# Editing a nanobody against a Roseimaritima DUF4174 protein

The target is a DUF4174 domain-containing protein from Roseimaritima, possibly a single domain of it. The site combines an acidic loop with a nearby strand and helix.

Target: MSDPNAFQPVLVIVDGAPALWRLSEPVEGSQSDGGALALAVFSDAERANQYGQSELGAGRFRIETPDPQVTVRVLAACVQQGVAVAVLNPTGTTAGRAFDLKAILRRVREQLRAGEPLQF

Starting nanobody: QVQLVESGGGLVQAGGSLRLSCTASGYPIGRATMAWYRQAPGKERELVAAISSRFSTYYADSVKGRFTISRDNTKNTVSLQMDSLKPEDTAVYYCNARLISGPWGEIASFWGQGTQVTVSS

In silico complex, binder last:
């Protein structure tokens, strides 16, 4: 069974940027003013579409599944903007697992140093 | 398995003080974000205070200036000093730890069983 934390997130894109989701709990390394923002990631296009329709409205978003190199750049950009966490399959008030973005990037760097393919 | 055990709750008169303690076992808390939450009857659980692994703190507006969160990583404990207690502070207080639990940065959250704080008027 493949690791559900794999490096194949589906993203919802709004106004040219990945959608963010407001956390109700503090997390390491993120903004804490009124609630930290997390990168929203999805396990499949259906959940991403449900999120986009429910939270943003038809015509306000598109769905992307970037290849691993692009995904790494998206995560790194999020970290540079102060986003420390990704959350899996958020809905209006709940989300699945949360992931530390710097830890993901560290794992990816370890795989690259070992000459391994980028796999989540 | 991470286990969190709270202690220090009890009955206190308004204006009084209590110090809650939470001891973790099964994981060193040095890399965890530690927090205290509370839940009063009929209300949703709310974040009271948090302290990061780098000792940065957060407090809910309702407790700022009265409560102080601290951690002692060598004793694997987090504490909440509660001063100038009000009846509105009456609740079950829960210790919470958030930590990276897996190789891909998965964040796990662990909760204690809670300790009752009752502030009488």
């Amino acid at each position: 069974m493949s690791d559900p934390n794999a490096f194949q997130p589906v993203l919802v894109i709004v106004d040219g940027a990945p959608a963010l989701w407001r956390l109700s709990e503090p997390v390491e390394g993120s903004q804490s003013d009124g609630g930290a923002l997390a990168l929203a990631v999805f396990s499949d296009a259906e959940r991403a579409n449900q999120y986009g329709q429910s939270e943003l409205g038809a015509g306000r978003f598109r769905i992307e599944t970037p290849d691993p190199q692009v995904t790494v750049r998206v995560l790194a950009a999020c970290v540079q903007q102060g986003v420390a966490v990704a959350v899996l399959n958020p809905t209006g008030t709940t989300a699945g697992r949360a992931f530390d973005l710097k830890a993901i990037l560290r794992r990816v760097r370890e795989q690259l140093r070992a000459g391994e393919p980028l796999q989540f | 398995q991470v286990q969190l055990v709270e202690s220090g709750g009890g009955l206190v008169q308004a204006g009084g003080s209590l110090r809650l303690s939470c001891t973790a076992s099964g994981y060193p808390i040095g890399r965890a974000t530690m927090a205290w939450y509370r839940q009063a009857p009929g209300k949703e659980r709310e974040l009271v205070a948090a302290i990061s692994s780098r000792f940065s703190t957060y407090y809910a507006d309702s407790v700022k200036g009265r409560f102080t969160i601290s951690r002692d990583n060598t004793k694997n404990t987090v504490s909440l000093q509660m001063d100038s207690l009000k009846p509105e502070d009456t609740a079950v207080y829960y210790c919470n730890a958030r930590l990276i639990s897996g190789p891909w940065g998965e964040i796990a959250s662990f909760w204690g069983q809670g300790t009752q704080v009752t502030v009488s008027s």

Numbering is sequential along each chain, rather than by an antibody scheme. All structures and effects on binding here are computed estimates, with nothing measured.

At the start, binder T33, Y37, L47, S53 and R98 meet the target loop at E25, P26 and E28. In CDR3, binder G105 and I107 form backbone hydrogen bonds with target D100 and A98, while binder W104 lies against the helix bearing target R107.

## A50H, S53G, R98K and I100Q

With A50H, S53G, R98K and I100Q, predicted binding is essentially unchanged. Binder H50 packs against target P26, Q100 hydrogen-bonds to target D100, and K98 keeps the salt bridge to target E25. However, binder position 53 loses its hydrogen bonds to target E28, and binder E106 its salt bridge to target R97. Gains and losses may cancel, and the starting design stays.

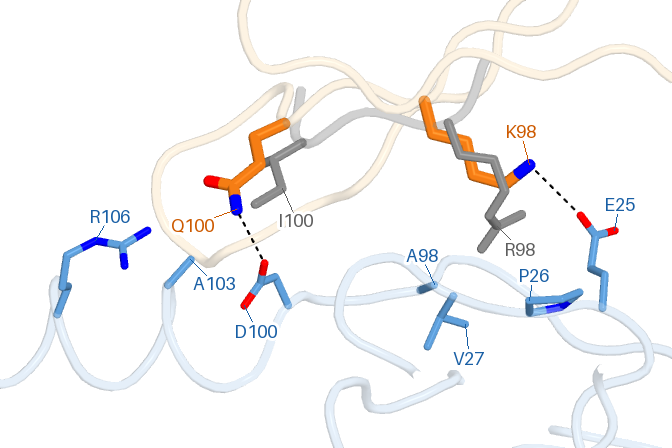
R98K and I100Q near target E25, P26 and D100, with old side chains gray, new ones orange and target residues blue. Only one of the repeated predictions is pictured each time, with dashes for its possible hydrogen bonds; only those that persist from model to model count as bonds in the text.

## A50T, E106Y and I107L

The variant carrying A50T, E106Y and I107L ranks far lower and has no reliable pose. Binder A50 only grazed target P26, but E106 paired with target R97, and I107 nestled against target V85 and A98 through D100. Losing that charge or changing that hydrophobic shape could each be costly.

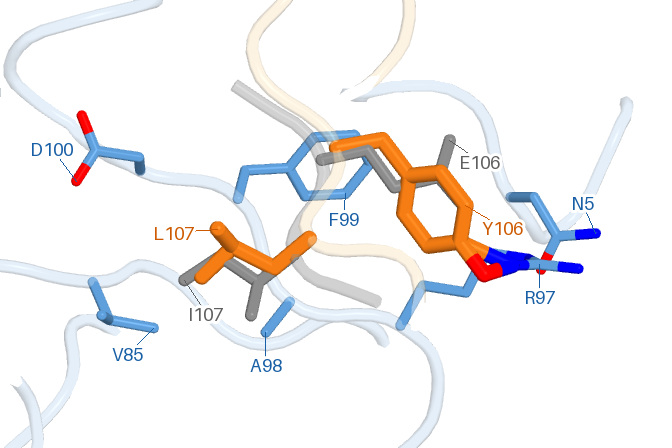
I107L and E106Y beside target V85, R97, A98 and F99.

## T33N, S52G and E106D

Predicted binding is greatly reduced by T33N, S52G and E106D, and the complex is uncertain. Binder T33 hydrogen-bonded to target E28, which S52 brushed. Aspartate keeps the charge at binder 106 but may be too short for target R97; the edits cannot be separated.

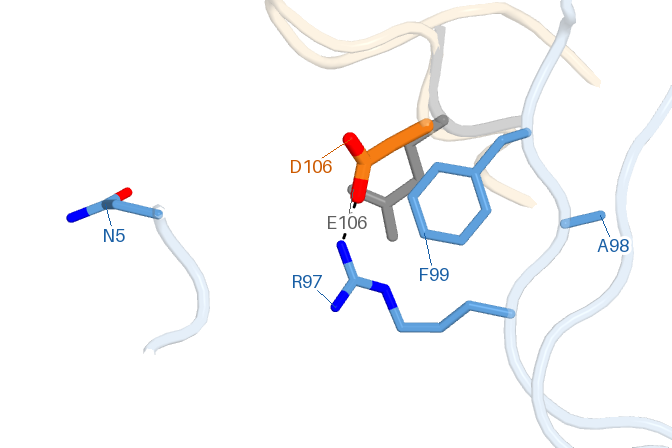
E106D near target R97, A98 and F99.

## S53T, E106V and S109R

Together, S53T, E106V and S109R are far inferior by the score, leaving no dependable pose. Valine cannot reproduce the salt bridge to target R97. The other edits alter binder serines beside target E28 and E25, so several causes are possible.

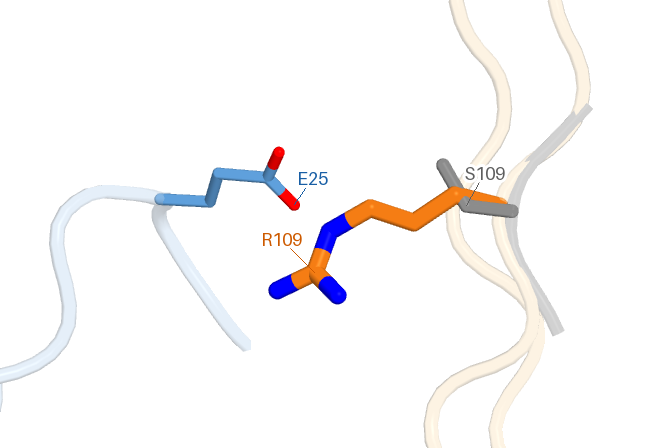
S109R near target E25, laid onto the earlier design's pose.

## A32Y, S53R and S56R

The variant with A32Y, S53R and S56R ranks higher and becomes the best design so far. None of the new side chains holds a steady target contact, and binder positions 33 and 53 lose their hydrogen bonds to target E28. Added positive charge may suit the acidic loop, but the contacts do not explain the gain.

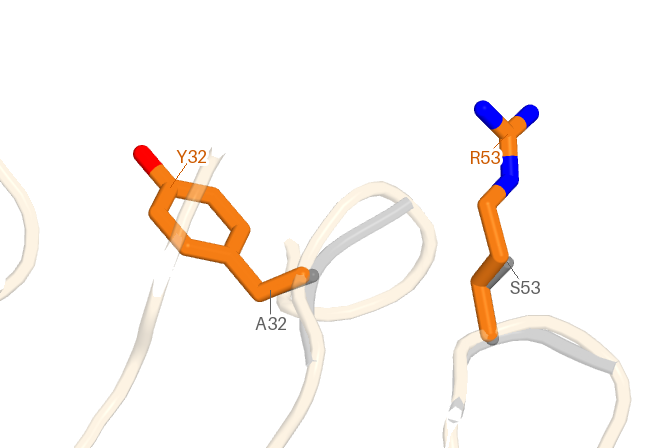
S53R and A32Y, with the old binder laid onto the new pose and no target residue close enough to draw.

## P103T

On its own, P103T sharply reduces predicted binding. Binder threonine packs against target R107 as proline did, so contacts offer no explanation. Proline's rigid ring may help shape CDR3 in this design, and it stays.

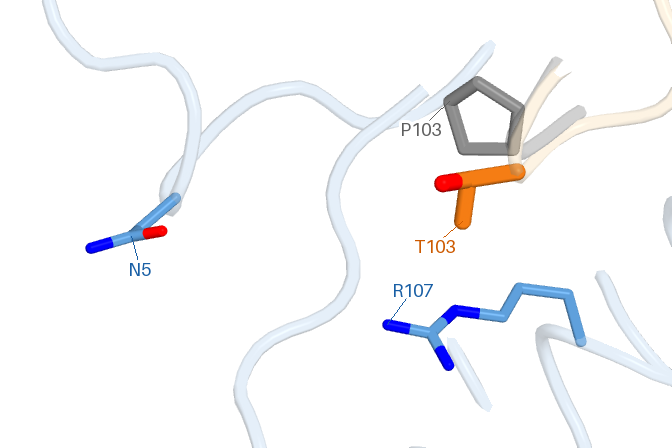
P103T near target N5 and R107.

## Y58F, I100F and I107P

Combining Y58F, I100F and I107P gives a variant that ranks much lower and cannot be placed reliably. Binder Y58 had no steady contact, while I100 lay against target D100. Proline at binder 107 lacks a backbone NH, which could break the pairing with target A98.

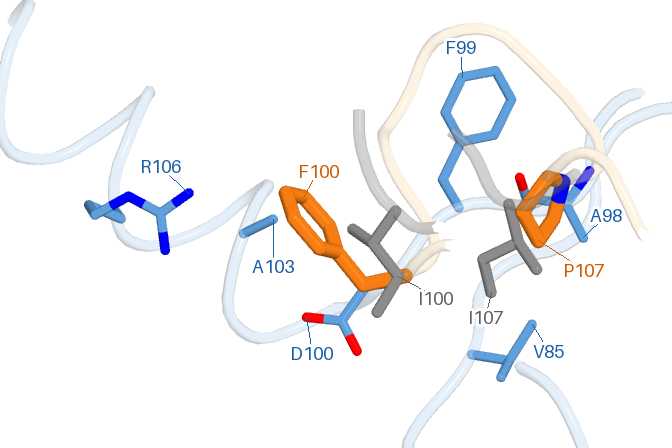
I100F and I107P near target V85, A98 and D100, laid onto the earlier design's pose.

## S52R, R98K and P103G

By the score, S52R, R98K and P103G make an inferior variant. Binder R52 gains packing against target E28, and G103 trades packing for a backbone hydrogen bond to target R107. Binder K98 loses the arginine's contact with target V27, and contacts around target E25 and P26 rearrange. That loss or a looser CDR3 might outweigh the gains.

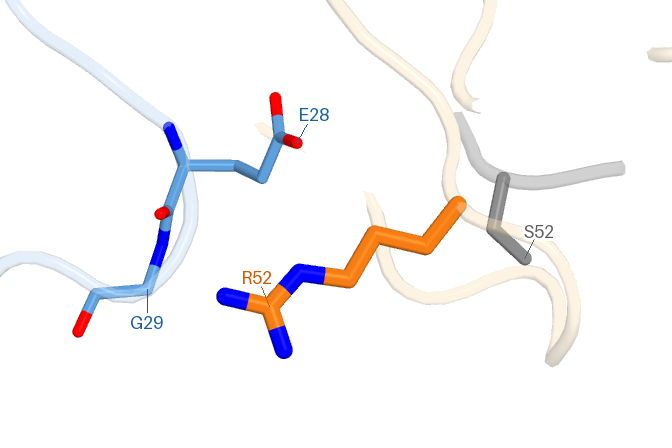
S52R beside target E28 and G29.

## T33F, L99I, W104T and A108T

Predicted binding is heavily reduced with T33F, L99I, W104T and A108T, and no convincing pose emerges. Binder T33 only skimmed target E28, and L99 and A108 made no steady contact. Binder W104 covered a broad patch including target F99, I104 and F120, which threonine is too small to fill, though no edit can be singled out.

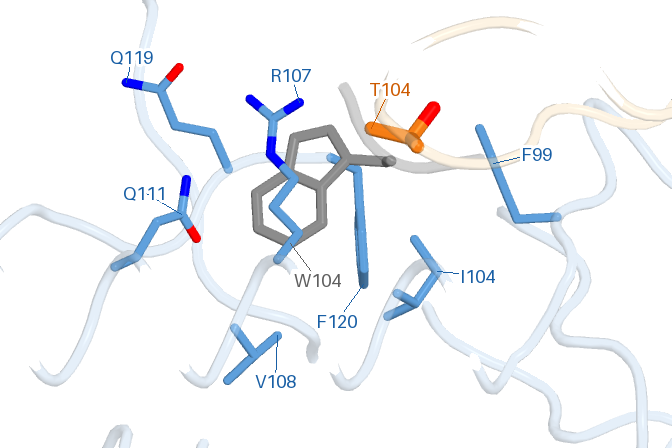
W104T facing target F99, I104, R107 and F120.

## R98A

R98A alone ranks far lower, with an unresolved pose. Binder R98 packed against target V27, and alanine removes both its reach and its charge. Lysine appeared here in milder outcomes, suggesting that a long, positive side chain suits the acidic loop.

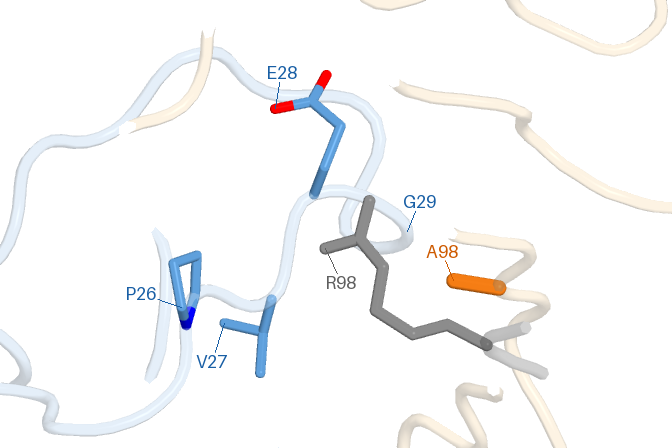
R98A near target P26, V27 and E28.

## P103L

P103L is much inferior by the score and yields no trustworthy pose. Binder P103 rested against target R107. Leucine is also nonpolar, so in this design proline's shape or backbone restraint probably matters more than hydrophobicity.

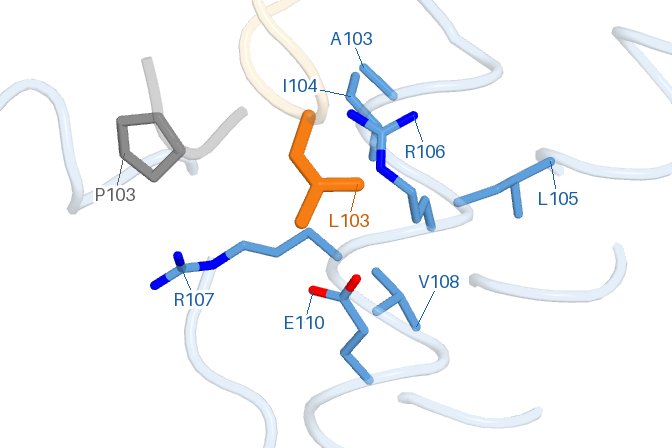
P103L near target I104 and R107, laid onto the earlier design's pose.

## T33F

Predicted binding is improved by T33F alone, which joins the best design so far. Where binder threonine grazed target E28, phenylalanine packs along target P26, V27 and E28, plausibly giving the loop a broad surface to rest on. The pose shifts, bringing binder L47 against target E25 and P26, while binder Y37 switches its hydrogen bond from target P26 to E25. The earlier setback involving T33F therefore seems tied to its companion edits.

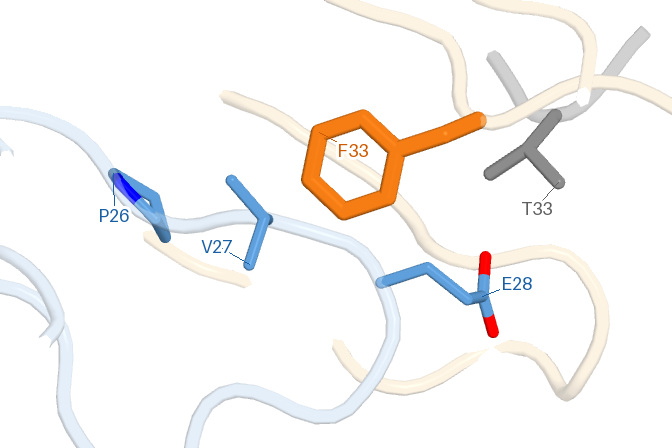
T33F against target P26, V27 and E28.

## R54S, I100S, P103T and W104T

R54S, I100S, P103T and W104T together rank higher, and all are carried forward. Binder S100 adds a hydrogen bond to target D100, and T103 makes a backbone hydrogen bond to target R107. Binder T104 gives up most of the tryptophan's packing, while position 54 still only brushes target E28.

Small polar residues may suit this charged surface as a group. P103T ranked far lower alone, and W104T did so in other company, so their effects appear to depend on context.

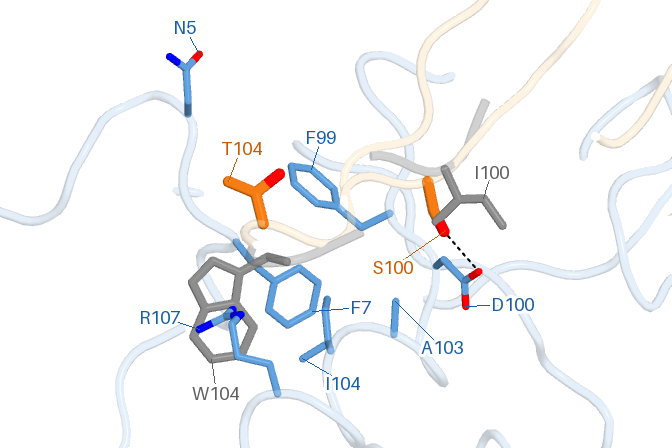
W104T and I100S near target F99, D100, I104 and R107.

## F33Y, S101V and I107P

With F33Y, S101V and I107P, the variant is far inferior by the score and its pose is unreliable. Tyrosine adds a hydroxyl to the ring packed against target P26 through E28, and valine enlarges a residue that skimmed target A103. Proline again removes the NH available for pairing with target A98, a likely but unisolated cause.

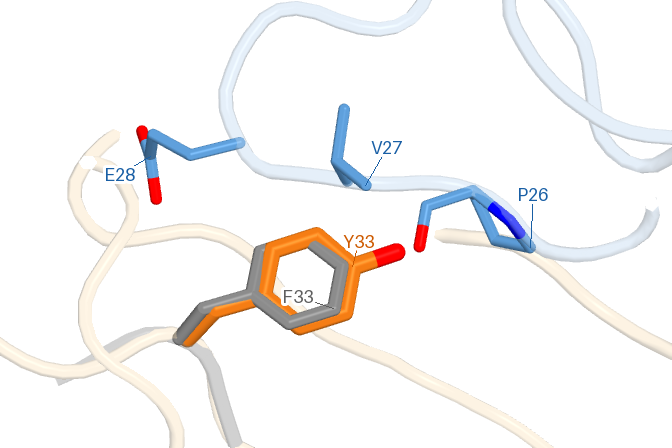
F33Y near target P26, V27 and E28, laid onto the earlier design's pose.

## R56S, S100D, S101L and G105L

The set R56S, S100D, S101L and G105L greatly reduces predicted binding, with no credible pose. Binder R56 had come to hydrogen-bond with the backbone of target S30 and Q31, probably beyond serine's reach. Aspartate at binder 100 may repel target D100, and the leucines could crowd target A103 and the backbone pairing at target D100.

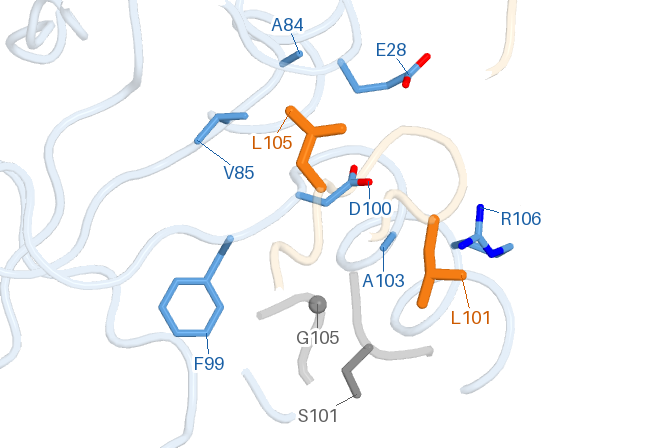
G105L and S101L near target F99, D100 and A103, laid onto the earlier design's pose.

## S109R

Tried alone, S109R ranks far lower. Binder S109 had no steady contact, whereas arginine forms a salt bridge with target E25. Yet the pose shifts and binder L47 loses its packing against that glutamate, so the new pair may come at the expense of overall fit.

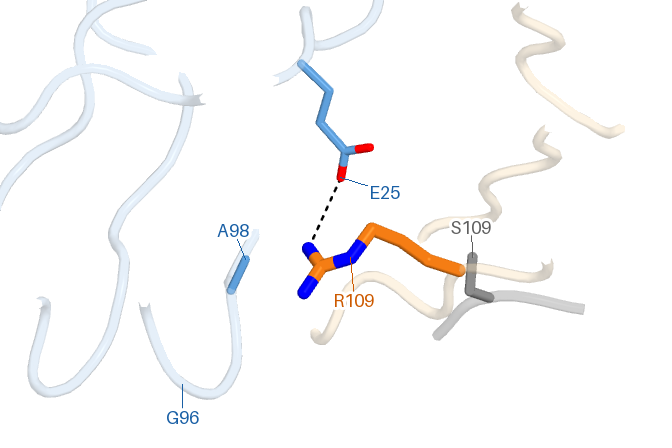
S109R near target E25, G96 and A98.

## S52T, Y59Q and G105Y

Predicted binding is strongly reduced by S52T, Y59Q and G105Y, and the pose is indeterminate. Binder S52 grazed target E28, while Y59 and G105 bonded through their backbones to target D33 and D100. Tyrosine may not fit where glycine approached so closely, though this edit is not isolated.

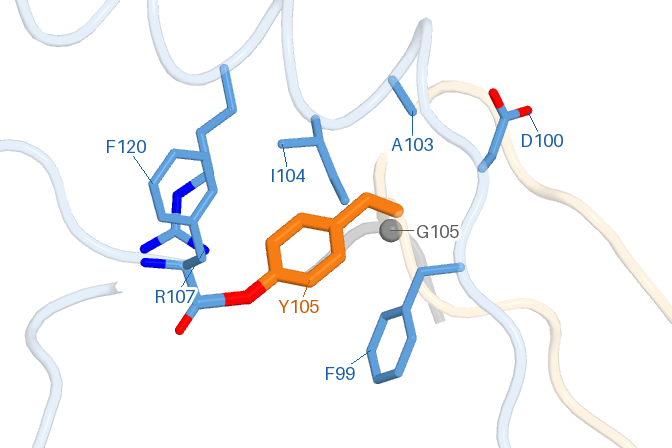
G105Y near target F99, D100 and I104, laid onto the earlier design's pose.

## The best design overall

The best design carries A32Y, T33F, S53R, R54S, S56R, I100S, P103T and W104T. It ranks far higher than the start, and its predicted interface is moderately confident.

Final nanobody: QVQLVESGGGLVQAGGSLRLSCTASGYPIGRYFMAWYRQAPGKERELVAAISRSFRTYYADSVKGRFTISRDNTKNTVSLQMDSLKPEDTAVYYCNARLSSGTTGEIASFWGQGTQVTVSS

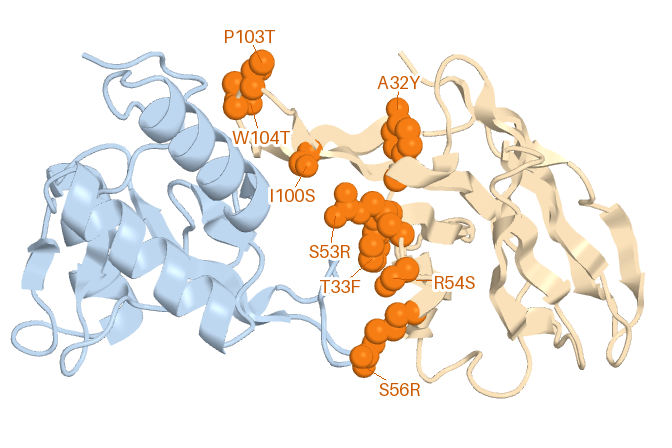
The whole final complex, with the target pale blue, the binder pale orange and side chains that differ from the start as orange spheres.

## What this target wants

Along the acidic loop, the predictions favor an aromatic ring at binder 33 against target P26 through E28, with binder Y37 and L47 beside target E25. They also favor well-placed positive side chains. In the final model, binder R98 bonds to the target P26 backbone, R53 pairs with target E28, R56 reaches target S30 and Q31, and K64 pairs with target D33. Binder Y58 and Y59 add contacts at this end of the loop.

At the strand, the predictions favor keeping binder G105, E106 and I107: glycine for close backbone pairing with target D100, glutamate for target R97, and isoleucine for packing against target V85 and F99. Every variant altering these ranks far lower, though always alongside other edits. Small polar residues at binder 100, 103 and 104 are favored as a set, together with R54S.

The clearest edits to avoid, by these predictions, are alanine at binder 98, arginine at 109, and replacing P103 alone in a design that retains W104. A new salt bridge does not ensure better predicted binding when the surrounding fit changes.